# Minibinder changes against an Aeromonas DsbE family protein

The target was a DsbE family thiol:disulfide interchange protein from Aeromonas.

Target sequence: LKGVPFVLNVWASWCPNCRAEHPLLAELAGTVPLYGLNYRDKGEAARAWLELAGNPYRAVLADPDGRLALELGVYGTPETYLFDADGTLLTRHTGELTKEVWQRQFAPLLA

Starting binder sequence: SEAEEEEALIELAEVLIKIFANGSKEDRARFREALKKSPVEVFVADPGEDEESAKKLNEKFQKIVEKLLNQ

Folding the sequences together gives this model.
């Protein structure tokens, strides 16, 4: 990494709120490094969704049993995490990410 | 392209290590165990690839992670 903050988005293809936030994620991918943790999903379904809707993530890690999500304390999808360049958690949001939430809670930390 | 794929795998590995394996020997061991049971899929170049391609991608990713953890 180039020593910049980055975003981890916990998502699943079966998750309606994840699908609802997808257009915003596509917009954000141009402004901040965005990575995906594909939560308790099937790889084929996850790939099909991204093919249909576009892939905003630089990379995605499958977590079919939710084991890595457990380490983060994930309760469901979607969840969005902002880390500084060293991997220190700066903020998180549980639920659908919206432009209002991003501008209020995330964007100020990227200035 | 293969160069873009490898770069994405390295970035993903670095991100995960920063989040999950930053610190103790115990954190690194726990991370290694979790990855054995969480297959890696990197969708940067071609999200429509089949299972055989996903398996090869995961093997490459695991090698990258081990290399970085042993530095």
């Amino acid at each position: 990494l180039k020593g910049v903050p980055f975003v981890l988005n916990v998502w699943a293809s079966w998750c309606p709120n994840c699908r609802a936030e997808h257009p915003l994620l596509a917009e954000l991918a141009g402004t901040v490094p965005l990575y995906g943790l594909n939560y308790r999903d099937k790889g084929e379904a996850a790939r099909a969704w991204l093919e249909l809707a576009g892939n905003p993530y630089r990379a995605v890690l499958a977590d079919p049993d939710g084991r890595l999500a457990l380490e983060l304390g994930v309760y469901g999808t979607p969840e969005t995490y902002l880390f500084d360049a060293d991997g220190t958690l700066l903020t998180r949001h549980t639920g659908e990410l919206t432009k209002e939430v991003w501008q209020r809670q995330f964007a100020p930390l990227l200035a | 392209s293969e160069a873009e794929e490898e770069e994405a795998l390295i970035e993903l590995a670095e991100v995960l290590i920063k989040i999950f394996a930053n610190g103790s020997k115990e954190d690194r061991a726990r991370f290694r165990e979790a990855l054995k049971k969480s297959p890696v899929e990197v969708f940067v170049a071609d999200p429509g690839e089949d299972e055989e391609s996903a398996k090869k991608l995961n093997e490459k990713f695991q090698k990258i992670v081990e290399k970085l953890l042993n530095q």

All structures and binding outcomes here were predicted by computation, not measured.

## 1. R30H, P39F, F43T, E51Q

With these changes, predicted binding was poorer than for the starting design, the first reference. On the binder's strand, F43 had rested against target R47 and V60, whereas the small threonine only grazed the surface. F39 exchanged proline's packing on target P64 for a backbone hydrogen bond to A62. Losing the ring at 43 may have hurt, though it was one change of four.

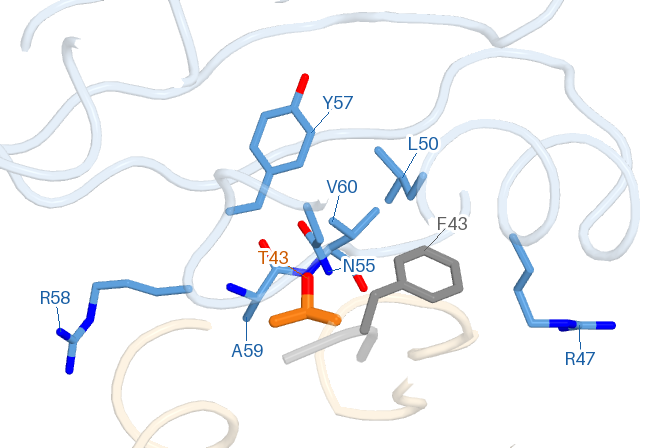
F43T near target R47 and V60, with the old side chain gray, the new one orange and target residues blue. Dashes in these pictures mark polar contacts in a single prediction; the text counts only contacts that most of the models share.

## 2. F43W

The computed binding call for F43W was essentially no change. The larger ring kept target R47 and V60 and reached W11, N38, G43, A46 and L50, while the backbone hydrogen-bonded to V60. The site evidently had room for a big aromatic group, but the extra contact brought no clear benefit.

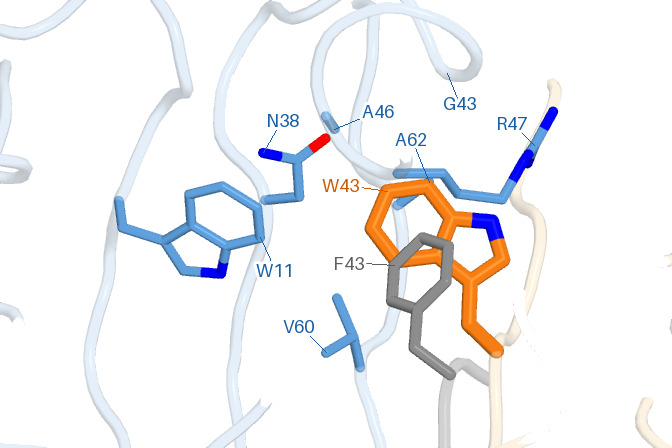
F43W among target W11, N38, A46, R47 and V60.

## 3. E14I, K37R, V42L, F61L

This mutant showed a large predicted loss relative to the reference. No reliable pose emerged, so its contacts were unknown. Of the original residues, only K37 in helix 2 had made substantial contact, against target R67. Arginine there might have sat badly beside another positive charge, but the cause stayed open.

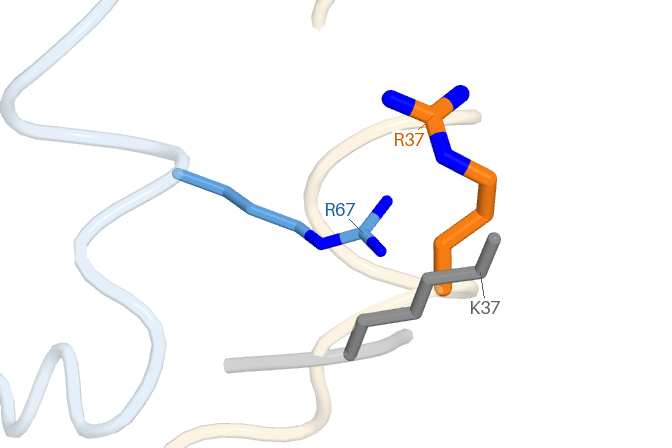
K37R beside target R67.

## 4. A34I, E41S, V42L, E49K

The prediction for this mutant amounted to a neutral change. I34 in helix 2 reached target R67, L68 and E71, where alanine had only brushed L68. Meanwhile S41 gave up the salt bridge to target R47, and binder K37 left R67. The gains and losses may have cancelled.

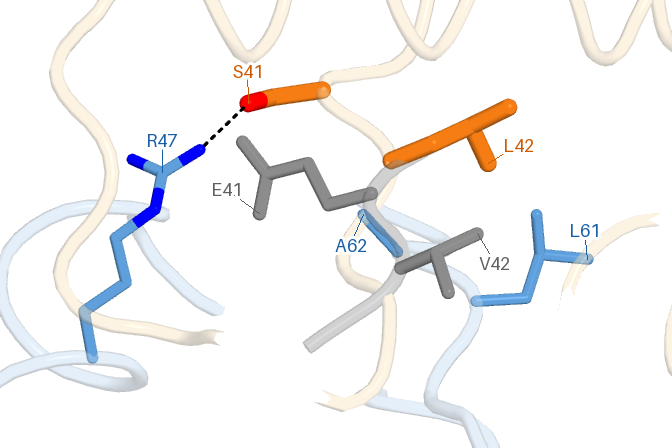
E41S and V42L near target R47, L61 and A62, with the old binder laid onto the new pose.

## 5. I19V, E41D, V42N, F61E

Versus the reference, this mutant was predicted to be much the weaker binder. The model could not place it with confidence. I19 in helix 1 had lain against target F6 and F83, and E41 had paired with R47, so both shorter replacements may have fallen short. F61E also put a charge in place of a hydrophobic ring, possibly unsettling the binder's fold.

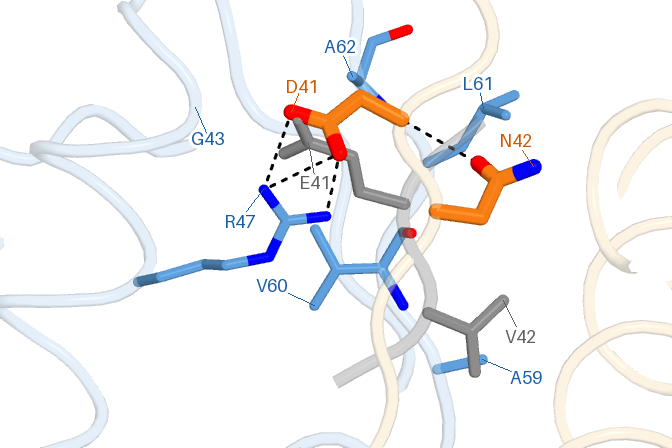
E41D and V42N near target R47, V60 and L61.

## 6. P39A, E41A, F43Y, A45P

With these changes, modelled binding was better, and the mutant became the reference. The contacts did not explain it: A41 lost the salt bridge to target R47, A39 loosened from P64, and Y43 and P45 touched the target only lightly. No single change could take the credit, but the salt bridge appeared dispensable.

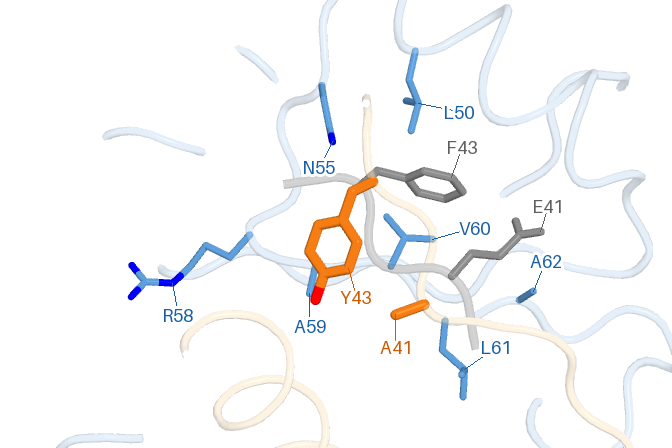
F43Y and E41A near target R58, A59, V60 and L61.

## 7. E11M, K18M, F31Y, F61W

The computed call for this mutant was a large loss. It had no dependable pose. In helix 1, E11 had formed a hydrogen bond to target Y35 and a salt bridge to R58, and K18 had hydrogen-bonded to the backbone of A85. Methionine could replace none of these. The other changes enlarged rings that had rested on target L68 and L61, which may have added strain.

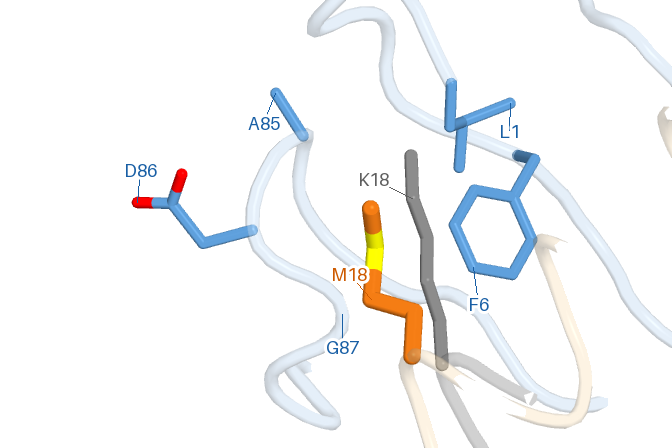
K18M near target F6, A85 and D86.

## 8. K60R

This mutant showed a large predicted gain and became the reference. Neither lysine nor arginine at this helix 3 position held any lasting contact with the target. New packing appeared elsewhere, with binder K18 on target F6, S38 on R67 and A39 on L61. The effect was presumably indirect, perhaps through the way the binder's helices and strand settled together.

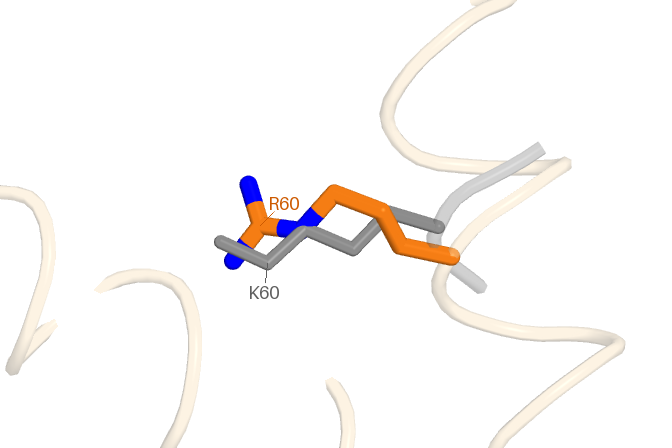
K60R, with no target residue close enough to be drawn.

## 9. L12V, I19W, F20W, S38Q

In summary, the prediction for this mutant was a severe setback. No convincing complex was found. Binder L12 had covered target A59, I19 had fitted against F6, L8 and F83, F20 against L68, E71 and L72, and S38 against R67. Two adjacent tryptophans may have been too bulky for the largely hydrophobic patch beneath helix 1.

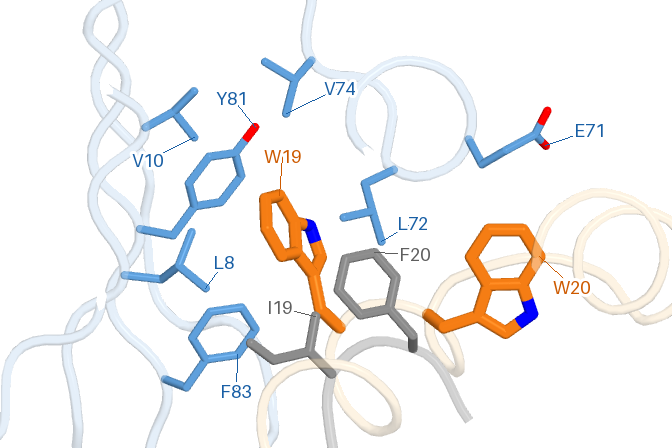
I19W and F20W near target L8, E71, L72 and F83.

## 10. E7A, P45R, D50T, L57Y

Versus the reference, this mutant was expected to bind far more weakly. The original residues had made little or no target contact, and R45 now packed against target R58. However, the backbone hydrogen bond that the reference made between binder V40 and target A62 disappeared, as did Y43's packing on A62. Replacing the rigid loop proline may have loosened the neighbouring strand.

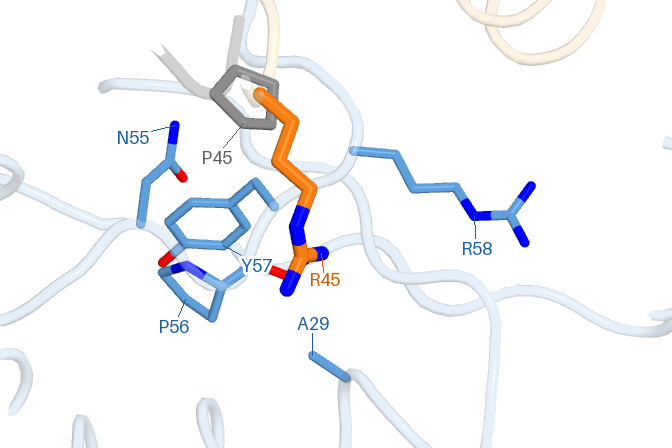
P45R near target N55, Y57 and R58.

## 11. K18R, F31Y, V40R, Y43K

With these changes, predicted binding was far poorer. The mutant's placement was too uncertain to interpret. In the reference, Y43 lay against target A46, R47, L50, V60 and A62, and V40 against P64. Long positive side chains plausibly suited this mostly nonpolar surface badly, especially beside R47, although the changes at 18 and 31 could also have contributed.

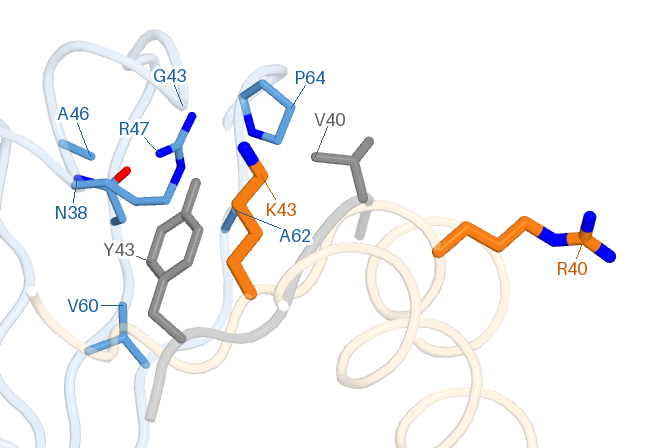
Y43K and V40R near target R47, V60, A62 and P64, with the mutant laid onto the earlier design's pose.

## 12. A8Y, L12R, V40I, Y43R

The modelled call for this mutant was a large loss. The binder shifted, R43 kept none of tyrosine's contacts, and I40 lacked the backbone hydrogen bond to target A62. R12 left target A59 and brought its positive charge close to R58, while binder E11 lost its hold on Y35. Both helix 1 and the strand seemed to have been unseated.

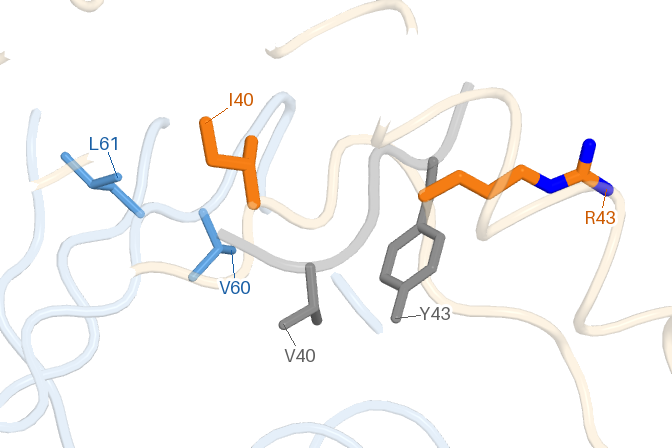
Y43R and V40I near target V60 and L61, with the old binder laid onto the new pose.

## 13. L12N, F31Y, Y43H, E51Q

This mutant showed a large predicted loss relative to the reference. The pose moved, and N12 hydrogen-bonded to target Y35 and the backbone of R58, while binder E11 lost its own bond to Y35. Y31 came off target L68, and the smaller, more polar H43 merely brushed N55. New hydrogen bonds apparently could not make up for the lost packing.

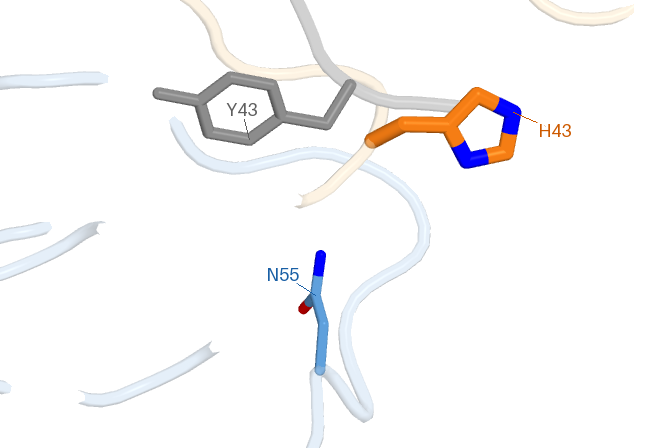
Y43H near target N55, with the old binder laid onto the new pose.

## 14. E7F, N22D, A39W, E51R

The prediction for this mutant was a major setback. N22, in the loop after helix 1, had hydrogen-bonded to the backbone of target D86, and aspartate did not. W39 moved from target L61 to A62 and P64, and the backbone bond to A62 passed from binder residue 40 to 39. The bulky ring may have pushed the strand out of its earlier alignment.

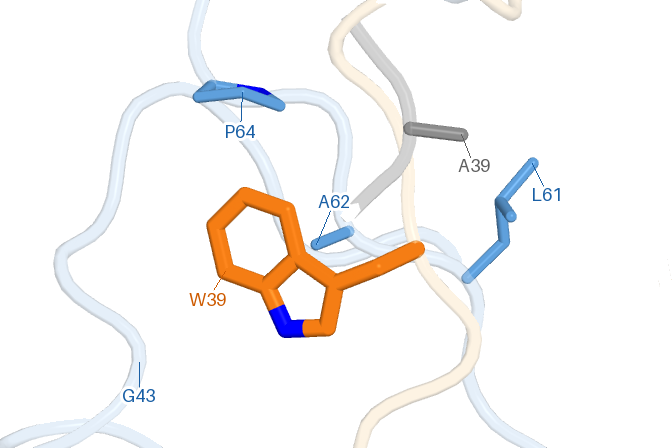
A39W near target L61, A62 and P64, with the old binder laid onto the new pose.

## 15. A8Q

Versus the reference, A8Q was predicted to be a much weaker binder. Alanine in helix 1 had only skimmed target R58 and A59, and glutamine skimmed R58. The losses lay elsewhere: binder S38 left target R67, A39 left L61, and V40 lost its backbone bond to A62. Together with the mutant containing A8Y, this suggested that a larger side chain here disturbed the binder's seating.

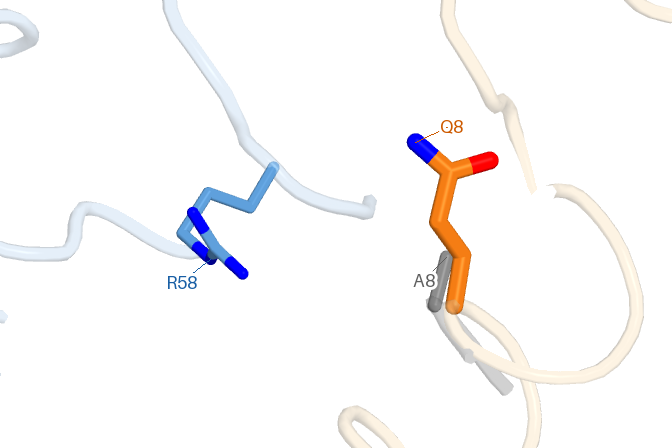
A8Q beside target R58.

## 16. N22G, V44L, E49L, D50T

With these changes, computed binding was better, and the mutant became the reference. In the loop after the strand, L44 reached target A59 and L49 packed against R47, where their predecessors had made only glancing contacts. Leucine can cover the nonpolar stem of an arginine, so this added packing plausibly helped, though neither change was tested alone. G22 gave up the hydrogen bond to target D86, and T50 stayed peripheral.

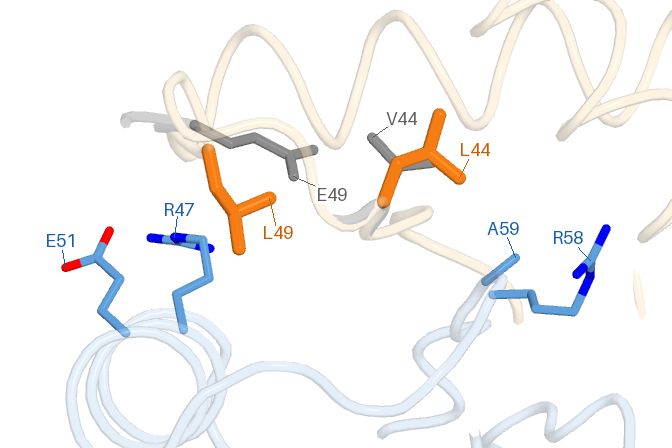
V44L and E49L near target R47, R58 and A59.

## 17. E11Q, I19Y, R30L, L35Y

The predicted call for this mutant was a loss. Q11 lacked glutamate's hydrogen bond to target Y35 and salt bridge to R58, and L30 lacked arginine's salt bridge to E71. The pose shifted, with Y19 leaving target F6 and L8 for Y81 and L89 while keeping F83. Binder Y35 still rested on target L68. Lost charge pairs and a displaced helix 1 were both plausible causes.

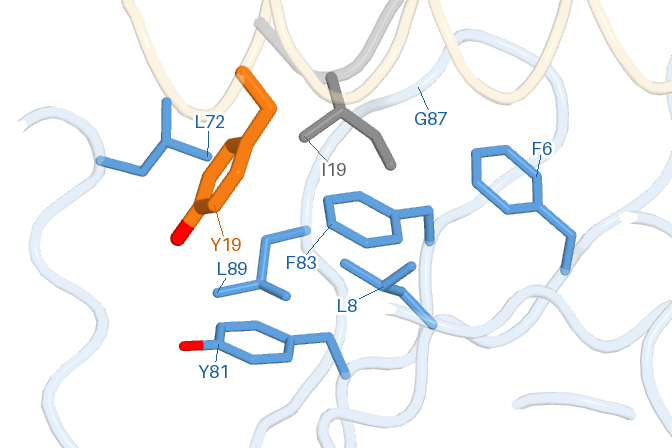
I19Y among target F6, L8, Y81, F83 and L89.

## 18. L12V, A34K, S38Q, V42L

This mutant showed a large modelled loss relative to the reference. K34 gained a salt bridge to target E71 but surrendered alanine's packing on R67 and L68, and binder F31 also left L68. V12 and Q38 kept their partners, and L42 remained marginal. Close nonpolar contact between helix 2 and L68 may have mattered more than an extra charge pair.

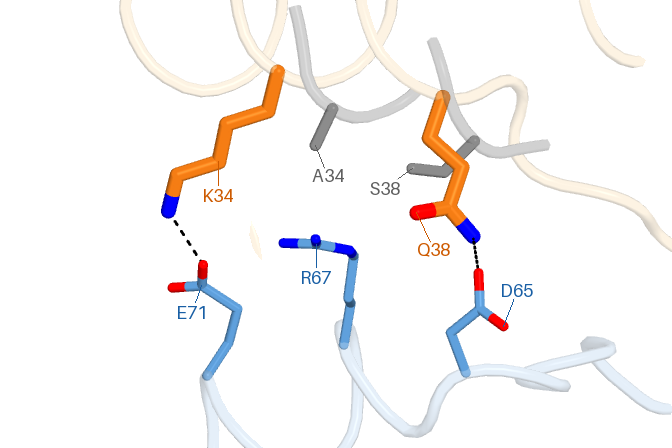
S38Q and A34K near target R67 and E71, with the old binder laid onto the new pose.

## 19. K18R, A39P, Y43E, L44F

In summary, the prediction for this mutant was a severe setback. E43 formed a salt bridge to target R47 but lost the ring's packing on L50, V60 and A62. P39 came away from target L61, and binder V40 lost its backbone bond to A62. R18 added a hydrogen bond to the backbone of target D86, and F44 stayed on A59, but these apparently did not offset the loosened strand.

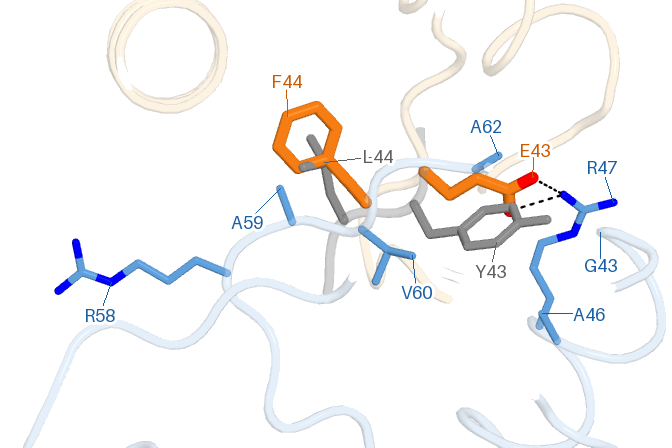
Y43E and L44F near target R47, A59, V60 and A62.

## The final design

The best design was mutant 16, predicted to bind far better than the start and modelled with a confident interface. It carried P39A, E41A, F43Y and A45P from mutant 6, K60R from mutant 8, and its own N22G, V44L, E49L and D50T.

Final binder sequence: SEAEEEEALIELAEVLIKIFAGGSKEDRARFREALKKSAVAVYLPDPGLTEESAKKLNERFQKIVEKLLNQ

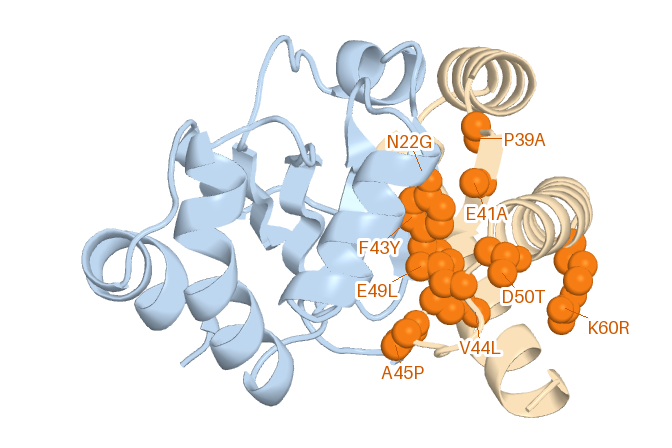
The whole final complex, with the target pale blue, the binder pale orange and the side chains that differ from the start as orange spheres.

## What the predictions favored

On helix 1, the predictions favored hydrophobic L12, V15, L16, I19 and F20 across target A59, Y35, L61, F6, F83 and L72. Beside them, E11 supplied an acid for target Y35 and R58, and K18 a hydrogen bond donor for the backbone of A85. On helix 2, nonpolar F31, A34 and L35 gathered around target L68, with R30 paired to E71.

Along the strand, they favored backbone hydrogen bonds from binder residues 40 and 41 to target A62 and from 43 to V60. Position 43 suited a large aromatic ring against target R47, L50 and V60. The best design also had a small residue at 39, leucines at 44 and 49, and proline at 45. Arginine at 60 was favored despite lying off the interface.

The predictions disfavored glutamine at 8, and mutants with small, charged or histidine side chains at 43, bulky rings at 19 or 39, or replacements at 11, 12, 18 or 31. Most of these changes came in groups, so individual blame remained uncertain. Mutants that gained a salt bridge while losing hydrophobic packing fared poorly in the predictions.